Student: What is the target, and where does the antibody sit?

Tutor: It is a YlbF family regulator from Erysipelotrichales. The site is a helical surface bearing aromatic, polar and charged side chains. All structures and binding effects here come from computation, not measurement.

Student: The target sequence is: MYKEIDELIEAICVDEIFQQYLQSEKKLHDEKIVLLLSRHQMLQEDYLRVKQYQNYMTSDDLKEQLKEVKKELFEHPQIQSYYQSYYALNDLLEKVTEIIFQGISDELSFHQLTL

The starting Fv, numbered sequentially along each chain, is: VH: EVQLVQSGAEVKKPGSSVKVSCKASGGFSEHTVISWVRQAPGQGLEWMGGILVFFDAANYAQKFQGRVTITADESTSTAYMELSSLRSEDTAVYYCARIDLGGRSVVIWGQGTLVTVSS VL: NFMLTQPHSVSESPGKTVTISCTRSSGSIGRNNVYWYQQRPGSAPTTVIYRNSKRPSGVPDRFSGSIDSSSNSASLTISGLKTEDEADYYCQSSDDFFSPGVFGGGTKLTVL

Modelled complex:
């Protein structure tokens, strides 16, 4: 049984959809994208901390910088590609899950009818 | 399990604005979309707009462009819909709905917020 | 920019099967996921079908969804009708990742 599970995992891992996801995820490690994501995370953390202490001047400046970073992230082609491939991968995995459960359900119904 | 809890009913005068909140009990993920849908009495569901929370990226139905603003605050796990220049025909139940892109993609609905616009 | 057209109402007897159609005006229905919602009077909508044909946990298997590319439509089929199935049913689809959501006009199901 575990050998068959390993074969299924291997088949998923070599599928074009899974490989496209891996390629798009790897492209998020590009230096410019990593810096942009890091800046977003730092601004988000700083904004949440400053908002807790209600510093209006600092909070407004951080909010504006955060807005600009989010816009740059949203417009980046590699970020768009990552989301599209992530969505496609989840559709694949859900289809695999459906096939497995349908196959098991069919076998159980057949055995109940004969027993 | 994620639940969406909306702010309470409001009565507004024509020309004013309303801001409805929608709190997600399990927080937002980087894939969370919050949509706003309204339903006038005896009418069907009408999509107003939505926001991909992680990117603060809002999109609006053409009918509402210029009057609706959709925002989210990740720190409080709350989305907002503000509708300005209210008219009597804006009287409706306003729903928020959540989908996490790429997951199981089940849409989860808030309980609804009645907004009544009367003179 | 597309519309989803549903019949205004359908009715059928308990124990029978009903099919509610959702026809897309332009662009392919099968290109993006279709969702189906049930709304009982005075209640918020609940999801009965997602990703064209999938049932959320807790939704009976007598609810099924399908796509017909030749008629450019989606269908919600409810078999073994029960009186509790009497509700309004809406389909929804969108075009892309950030595209506007589009609802069908809704179908009132009466179980007589």
């Amino acid at each position: 049984m575990y050998k068959e599970i390993d074969e299924l995992i291997e088949a998923i891992c070599v599928d074009e959809i899974f490989q496209q996801y891996l390629q798009s995820e790897k492209k998020l490690h590009d230096e410019k994208i990593v810096l942009l994501l890091s800046r977003h995370q730092m601004l988000q953390e700083d904004y949440l901390r400053v908002k807790q202490y209600q510093n209006y001047m600092t909070s407004d400046d951080l909010k504006e910088q955060l807005k600009e970073v989010k816009k740059e992230l949203f417009e980046h082609p590699q970020i768009q590609s990552y989301y599209q491939s992530y969505y496609a991968l989840n559709d694949l995995l859900e289809k695999v899950t459906e096939i497995i459960f349908q196959g098991i359900s069919d076998e159980l119904s057949f055995h109940q009818l004969t027993l | 399990e994620v639940q969406l809890v909306q702010s309470g009913a409001e009565v507004k005068k024509p020309g004013s604005s309303v801001k409805v909140s929608c709190k997600a009990s399990g927080g937002f993920s980087e894939h969370t979309v919050i949509s706003w849908v309204r339903q006038a009495p005896g009418q069907g569901l009408e999509w107003m707009g939505g926001i991909l929370v992680f990117f603060d990226a809002a999109n609006y139905a053409q009918k509402f462009q210029g009057r609706v603003t959709i925002t989210a605050d990740e720190s409080t796990s709350t989305a907002y819909m503000e509708l300005s220049s209210l008219r009597s025909e804006d009287t409706a139940v306003y729903y928020c709905a959540r989908i996490d892109l790429g997951g199981r993609s089940v849409v989860i609905w808030g309980q609804g917020t009645l907004v009544t616009v009367s003179s | 920019n597309f519309m989803l057209t549903q019949p205004h109402s359908v009715s059928e007897s308990p124990g029978k099967t009903v099919t509610i159609s959702c026809t897309r005006s332009s662009g392919s229905i099968g290109r993006n996921n279709v969702y189906w919602y049930q709304q009982r009077p005075g209640s918020a909508p609940t999801t009965v079908i997602y990703r064209n044909s999938k049932r959320p946990s807790g939704v009976p298997d007598r609810f099924s969804g399908s796509i017909d590319s030749s008629s450019n439509s989606a269908s919600l089929t409810i078999s073994g009708l029960k009186t509790e199935d009497e509700a309004d049913y809406y389909c929804q689809s969108s075009d892309d990742f950030f595209s506007p959501g589009v609802f069908g006009g809704g179908t009132k199901l009466t179980v007589l």

The first candidate pairs VH Glu30Tyr with VL Lys54His. Glu30 has no stable contact, while Lys54 forms a salt bridge with target Glu98. Briefly, the effect on binding?

Tutor: The pair is predicted to impair it. No reliable pose emerges. Losing the positive charge beside Glu98 may matter, but neither mutation is isolated.

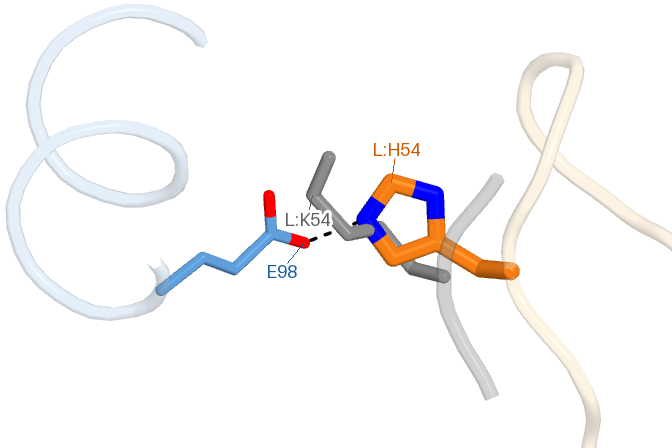
VL Lys54His beside target Glu98, with the old side chain gray, the new one orange and target residues blue. The close-ups each come from a single predicted structure, whose polar contacts are dashed; a bond that most other predictions lack is treated as absent in the text.

Student: VH Gly102 hydrogen-bonds through its backbone to target Asn90. Any penalty from VH Gly102Pro with VL Lys54Arg?

Tutor: None predicted, and no bonus either. Proline trades that bond for packing against target Tyr87, and arginine keeps the Glu98 bridge. The pose shifts, and gains may offset losses.

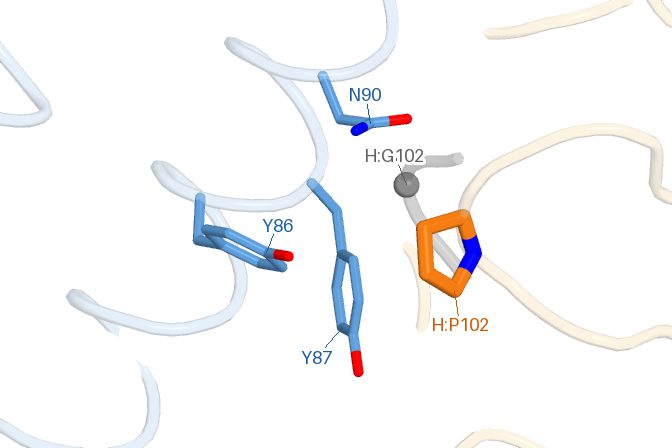
VH Gly102Pro with target Tyr86, Tyr87 and Asn90.

Student: VL Phe98, in CDR-L3, rests against target Phe74 and Gln80. What affinity change is expected for Phe98His?

Tutor: A decrease. The pose is uncertain, but histidine may be too polar for the contact with Phe74.

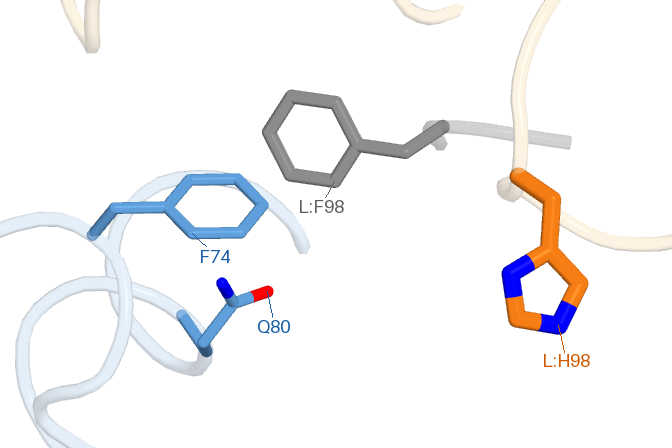
VL Phe98His overlaid on the earlier pose, with target Phe74 and Gln80.

Student: VH Gly102Tyr replaces the glycine at target Asn90, and VL Asn33Glu replaces a residue grazing target Asp91. Together, better or worse?

Tutor: Predicted worse than the reference, still the starting design. No dependable pose results. Tyrosine might crowd the helix, or glutamate might repel Asp91.

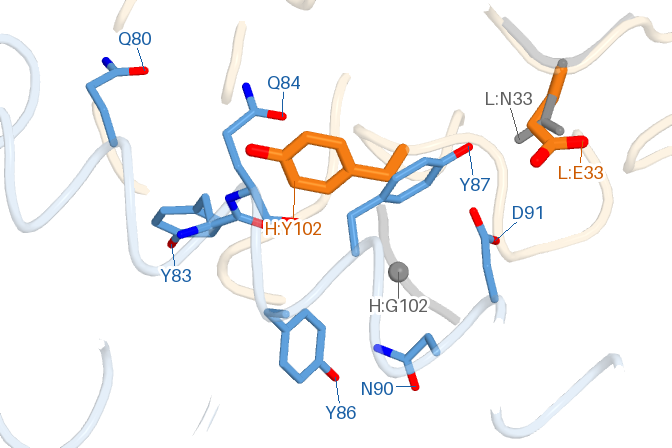
VH Gly102Tyr and VL Asn33Glu overlaid on the earlier pose, near target Tyr86, Tyr87, Asn90 and Asp91.

Student: Say what VL Phe98Leu does at the contact with target Phe74 and Gln80.

Tutor: Nothing notable; the modelled interaction holds. Leucine loses Gln80 but keeps Phe74, suggesting that hydrophobicity matters more here than a ring.

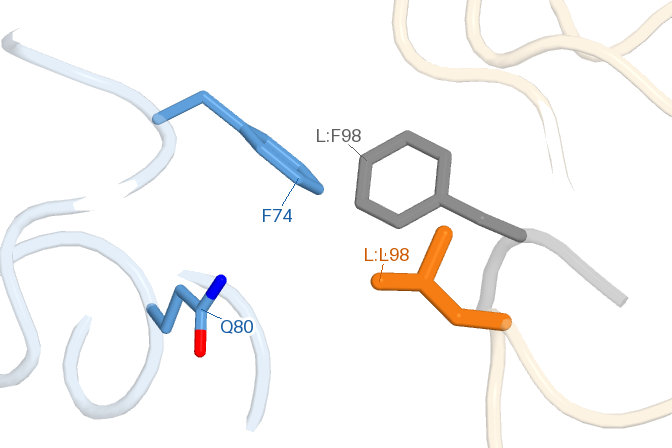
VL Phe98Leu with target Phe74 and Gln80.

Student: Back to the CDR-H3 glycine bonded to target Asn90: VH Gly102Val alone, and binding?

Tutor: It improves predicted binding and becomes the reference. Valine nestles against target Tyr86, Tyr87 and Asn90, probably filling space that glycine leaves empty. VL Asn33 also gains a hydrogen bond to target Asp91.

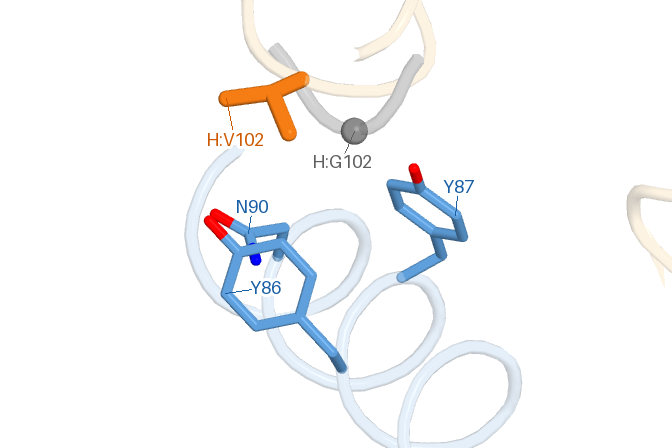
VH Gly102Val with target Tyr86, Tyr87 and Asn90.

Student: Any penalty from replacing that valine through VH Val102Tyr, plus VL Lys54Arg at the contact with target Glu98?

Tutor: Yes, a large predicted penalty, with no trustworthy pose. Arginine is tolerated alongside proline, whereas both candidates with Tyr102 suffer, so the ring's bulk is the likelier cause.

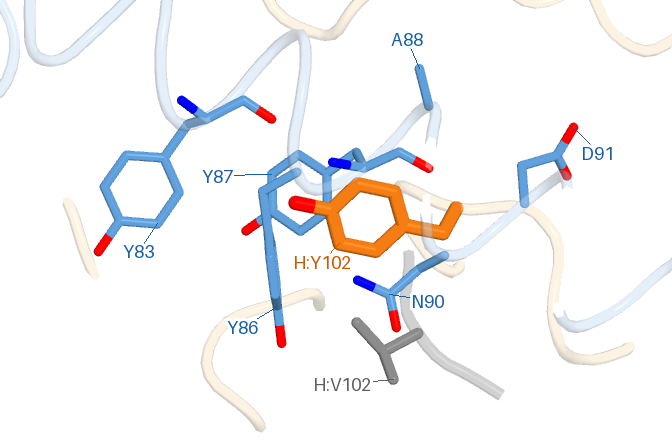
VH Val102Tyr overlaid on the earlier pose, near target Tyr86, Tyr87 and Asn90.

Student: VH Phe55, in CDR-H2, lies against target Phe74 and Tyr83. What is the expected affinity change for Phe55Ser?

Tutor: A large decrease. The complex cannot be placed confidently, but small, polar serine presumably cannot replace the packing between those rings.

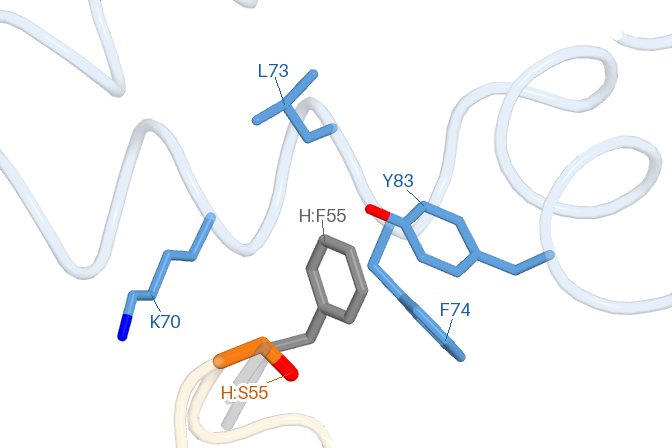
VH Phe55Ser overlaid on the earlier pose, with target Lys70, Leu73, Phe74 and Tyr83.

Student: VH Leu101 touches target Tyr87, and VL Asp96 touches target Gln84. Would VH Leu101Tyr with VL Asp96Gly bind better or worse?

Tutor: Worse than the reference, by prediction. Tyrosine keeps Tyr87, but glycine loses Gln84, and neighbouring VL Phe97 and Phe98 shed contacts. Glycine may loosen CDR-L3, though either mutation could contribute.

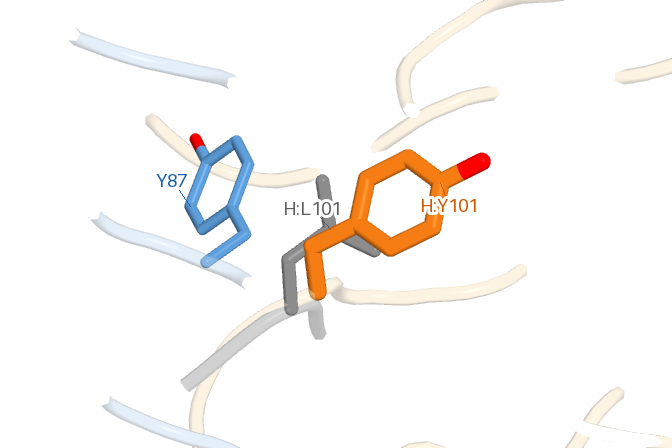
VH Leu101Tyr with target Tyr87.

Student: VH His31, in CDR-H1, touches and hydrogen-bonds to target Tyr87. Say what His31Phe does together with VL Lys54Arg, beside target Glu98.

Tutor: The pair loosens the modelled interaction. Phenylalanine meets target Tyr83 and Tyr86 instead, while arginine bridges to target Glu94. Losing the Tyr87 bond and some CDR-L3 packing may outweigh those gains.

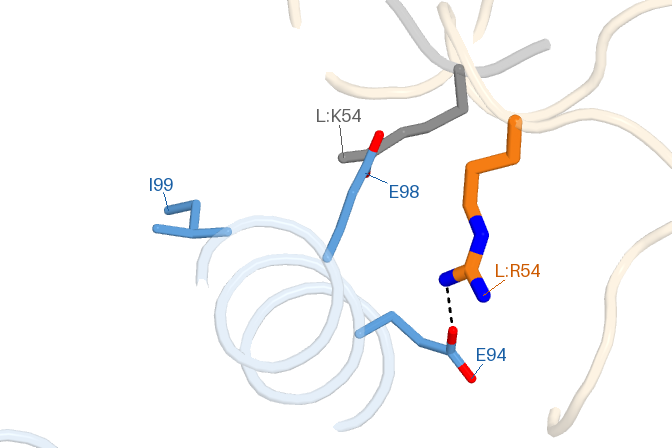
VL Lys54Arg with target Glu94, Glu98 and Ile99.

Student: VL Tyr50, in the framework, only brushes target Glu98. Briefly, Tyr50Asp and binding?

Tutor: No predicted effect. Aspartate makes no lasting contact, and VL Arg51 switches its salt bridge from target Asp91 to Glu94. Position 50 seems peripheral.

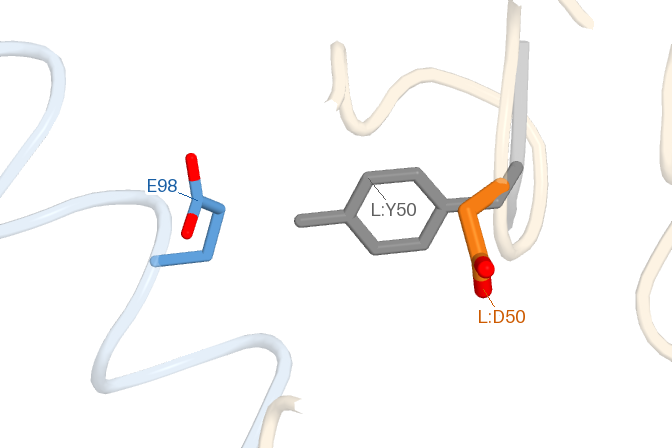
VL Tyr50Asp with target Glu98.

Student: VL Asn52, in CDR-L2, scarcely reaches target Lys95. Any penalty from Asn52His?

Tutor: Yes, a computed penalty. Histidine touches Lys95 just as lightly, so the contacts do not explain it.

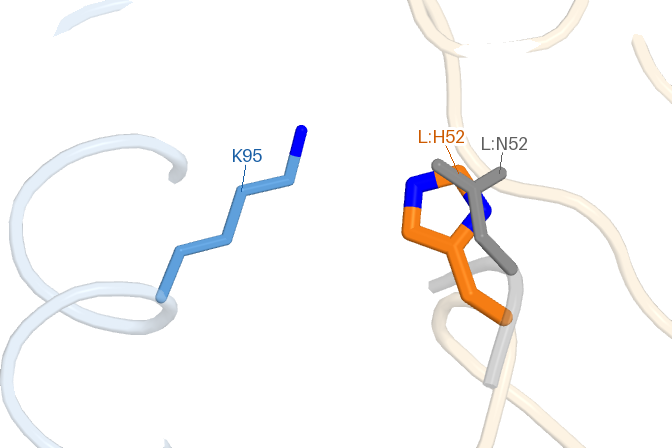
VL Asn52His with target Lys95.

Student: In the reference, VL Phe97 contacts target Tyr87 and Ala88, and VL Lys54 contacts target Glu98. What affinity change is expected for Phe97Trp with Lys54Arg?

Tutor: An increase, so both join VH Val102 in the reference. Tryptophan spans target Phe74, Tyr83, Gln84 and Tyr87 and hydrogen-bonds to Gln80. Arginine bridges to Glu98 and bonds to the backbone of target Glu94. The broader ring plausibly suits this aromatic patch, but the credit cannot be divided.

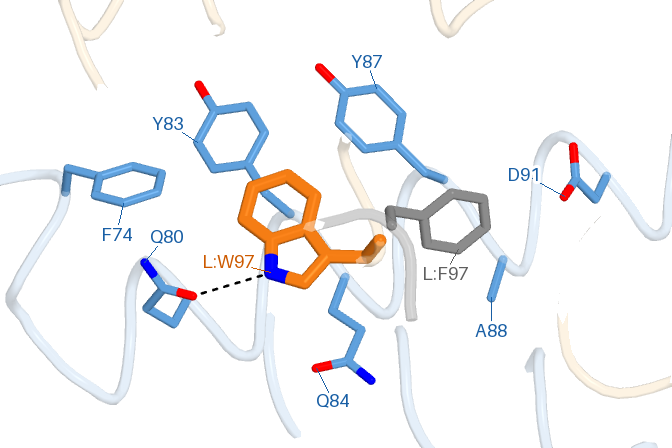
VL Phe97Trp with target Phe74, Gln80, Tyr83, Gln84 and Tyr87.

Student: VL Phe98 now touches only target Phe74. Would Phe98Tyr bind better or worse?

Tutor: Neither; predicted binding is about the same, and phenylalanine stays. Tyrosine keeps that contact, its hydroxyl apparently adding little.

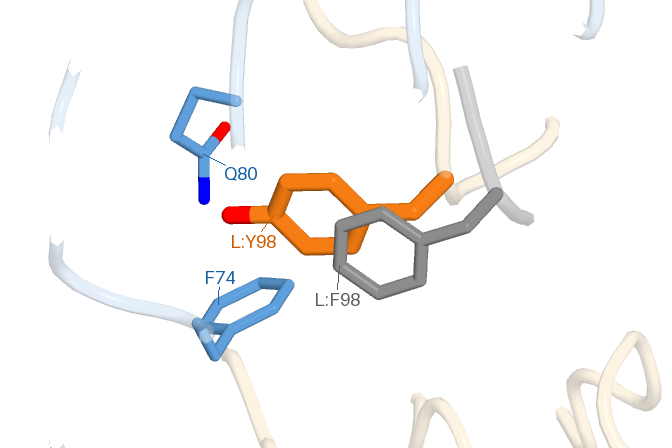
VL Phe98Tyr with target Phe74 and Gln80.

Student: VH His31 still bonds to target Tyr87, while VH Phe54 touches target His40 and bonds through its backbone to target Lys70. Say what His31Ala with Phe54Met does.

Tutor: The pair tightens the predicted interaction and is kept. Alanine retains packing against Tyr87 without the hydrogen bond, and methionine settles on target Tyr83. The VH Glu30 backbone now bonds to Tyr87, and VH Asp56 bridges to Lys70. A smaller residue and a more flexible one may let the loops seat better, though neither is tested alone.

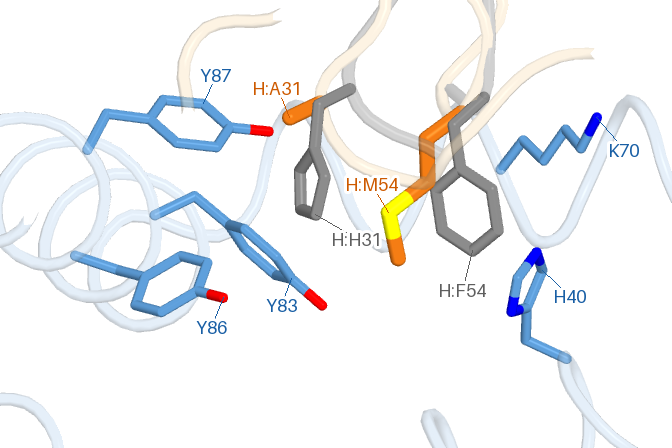
VH Phe54Met and His31Ala with target His40, Lys70, Tyr83, Tyr86 and Tyr87.

Student: Which design is best overall?

Tutor: The one carrying VH His31Ala, Phe54Met and Gly102Val with VL Lys54Arg and Phe97Trp. It is predicted to bind far better than the start, with moderate confidence in its interface.

Its sequence is: VH: EVQLVQSGAEVKKPGSSVKVSCKASGGFSEATVISWVRQAPGQGLEWMGGILVMFDAANYAQKFQGRVTITADESTSTAYMELSSLRSEDTAVYYCARIDLVGRSVVIWGQGTLVTVSS VL: NFMLTQPHSVSESPGKTVTISCTRSSGSIGRNNVYWYQQRPGSAPTTVIYRNSRRPSGVPDRFSGSIDSSSNSASLTISGLKTEDEADYYCQSSDDWFSPGVFGGGTKLTVL

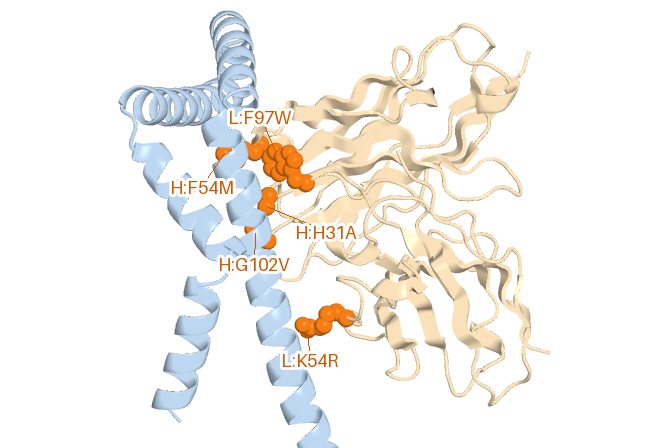
The final complex, with the target pale blue, the binder pale orange and side chains that differ from the start as orange spheres.

Student: What does this target want from a binder?

Tutor: The predictions favor hydrophobic coverage of target Phe74, Tyr83, Tyr86 and Tyr87. That means phenylalanine at VH 55, compact valine at VH 102, and phenylalanine, leucine or tyrosine at VL 98. Beside this patch, they favor positive residues at VL 51 and 54, facing target Asp91, Glu94 and Glu98, and acidic ones at VH 56 and 74, facing target Lys70. VL Trp97 with Arg54, and VH Ala31 with Met54, are supported only as pairs.

They disfavor serine at VH 55, histidine at VL 98 or 52 and, judging from combined mutations, a bulky tyrosine at VH 102.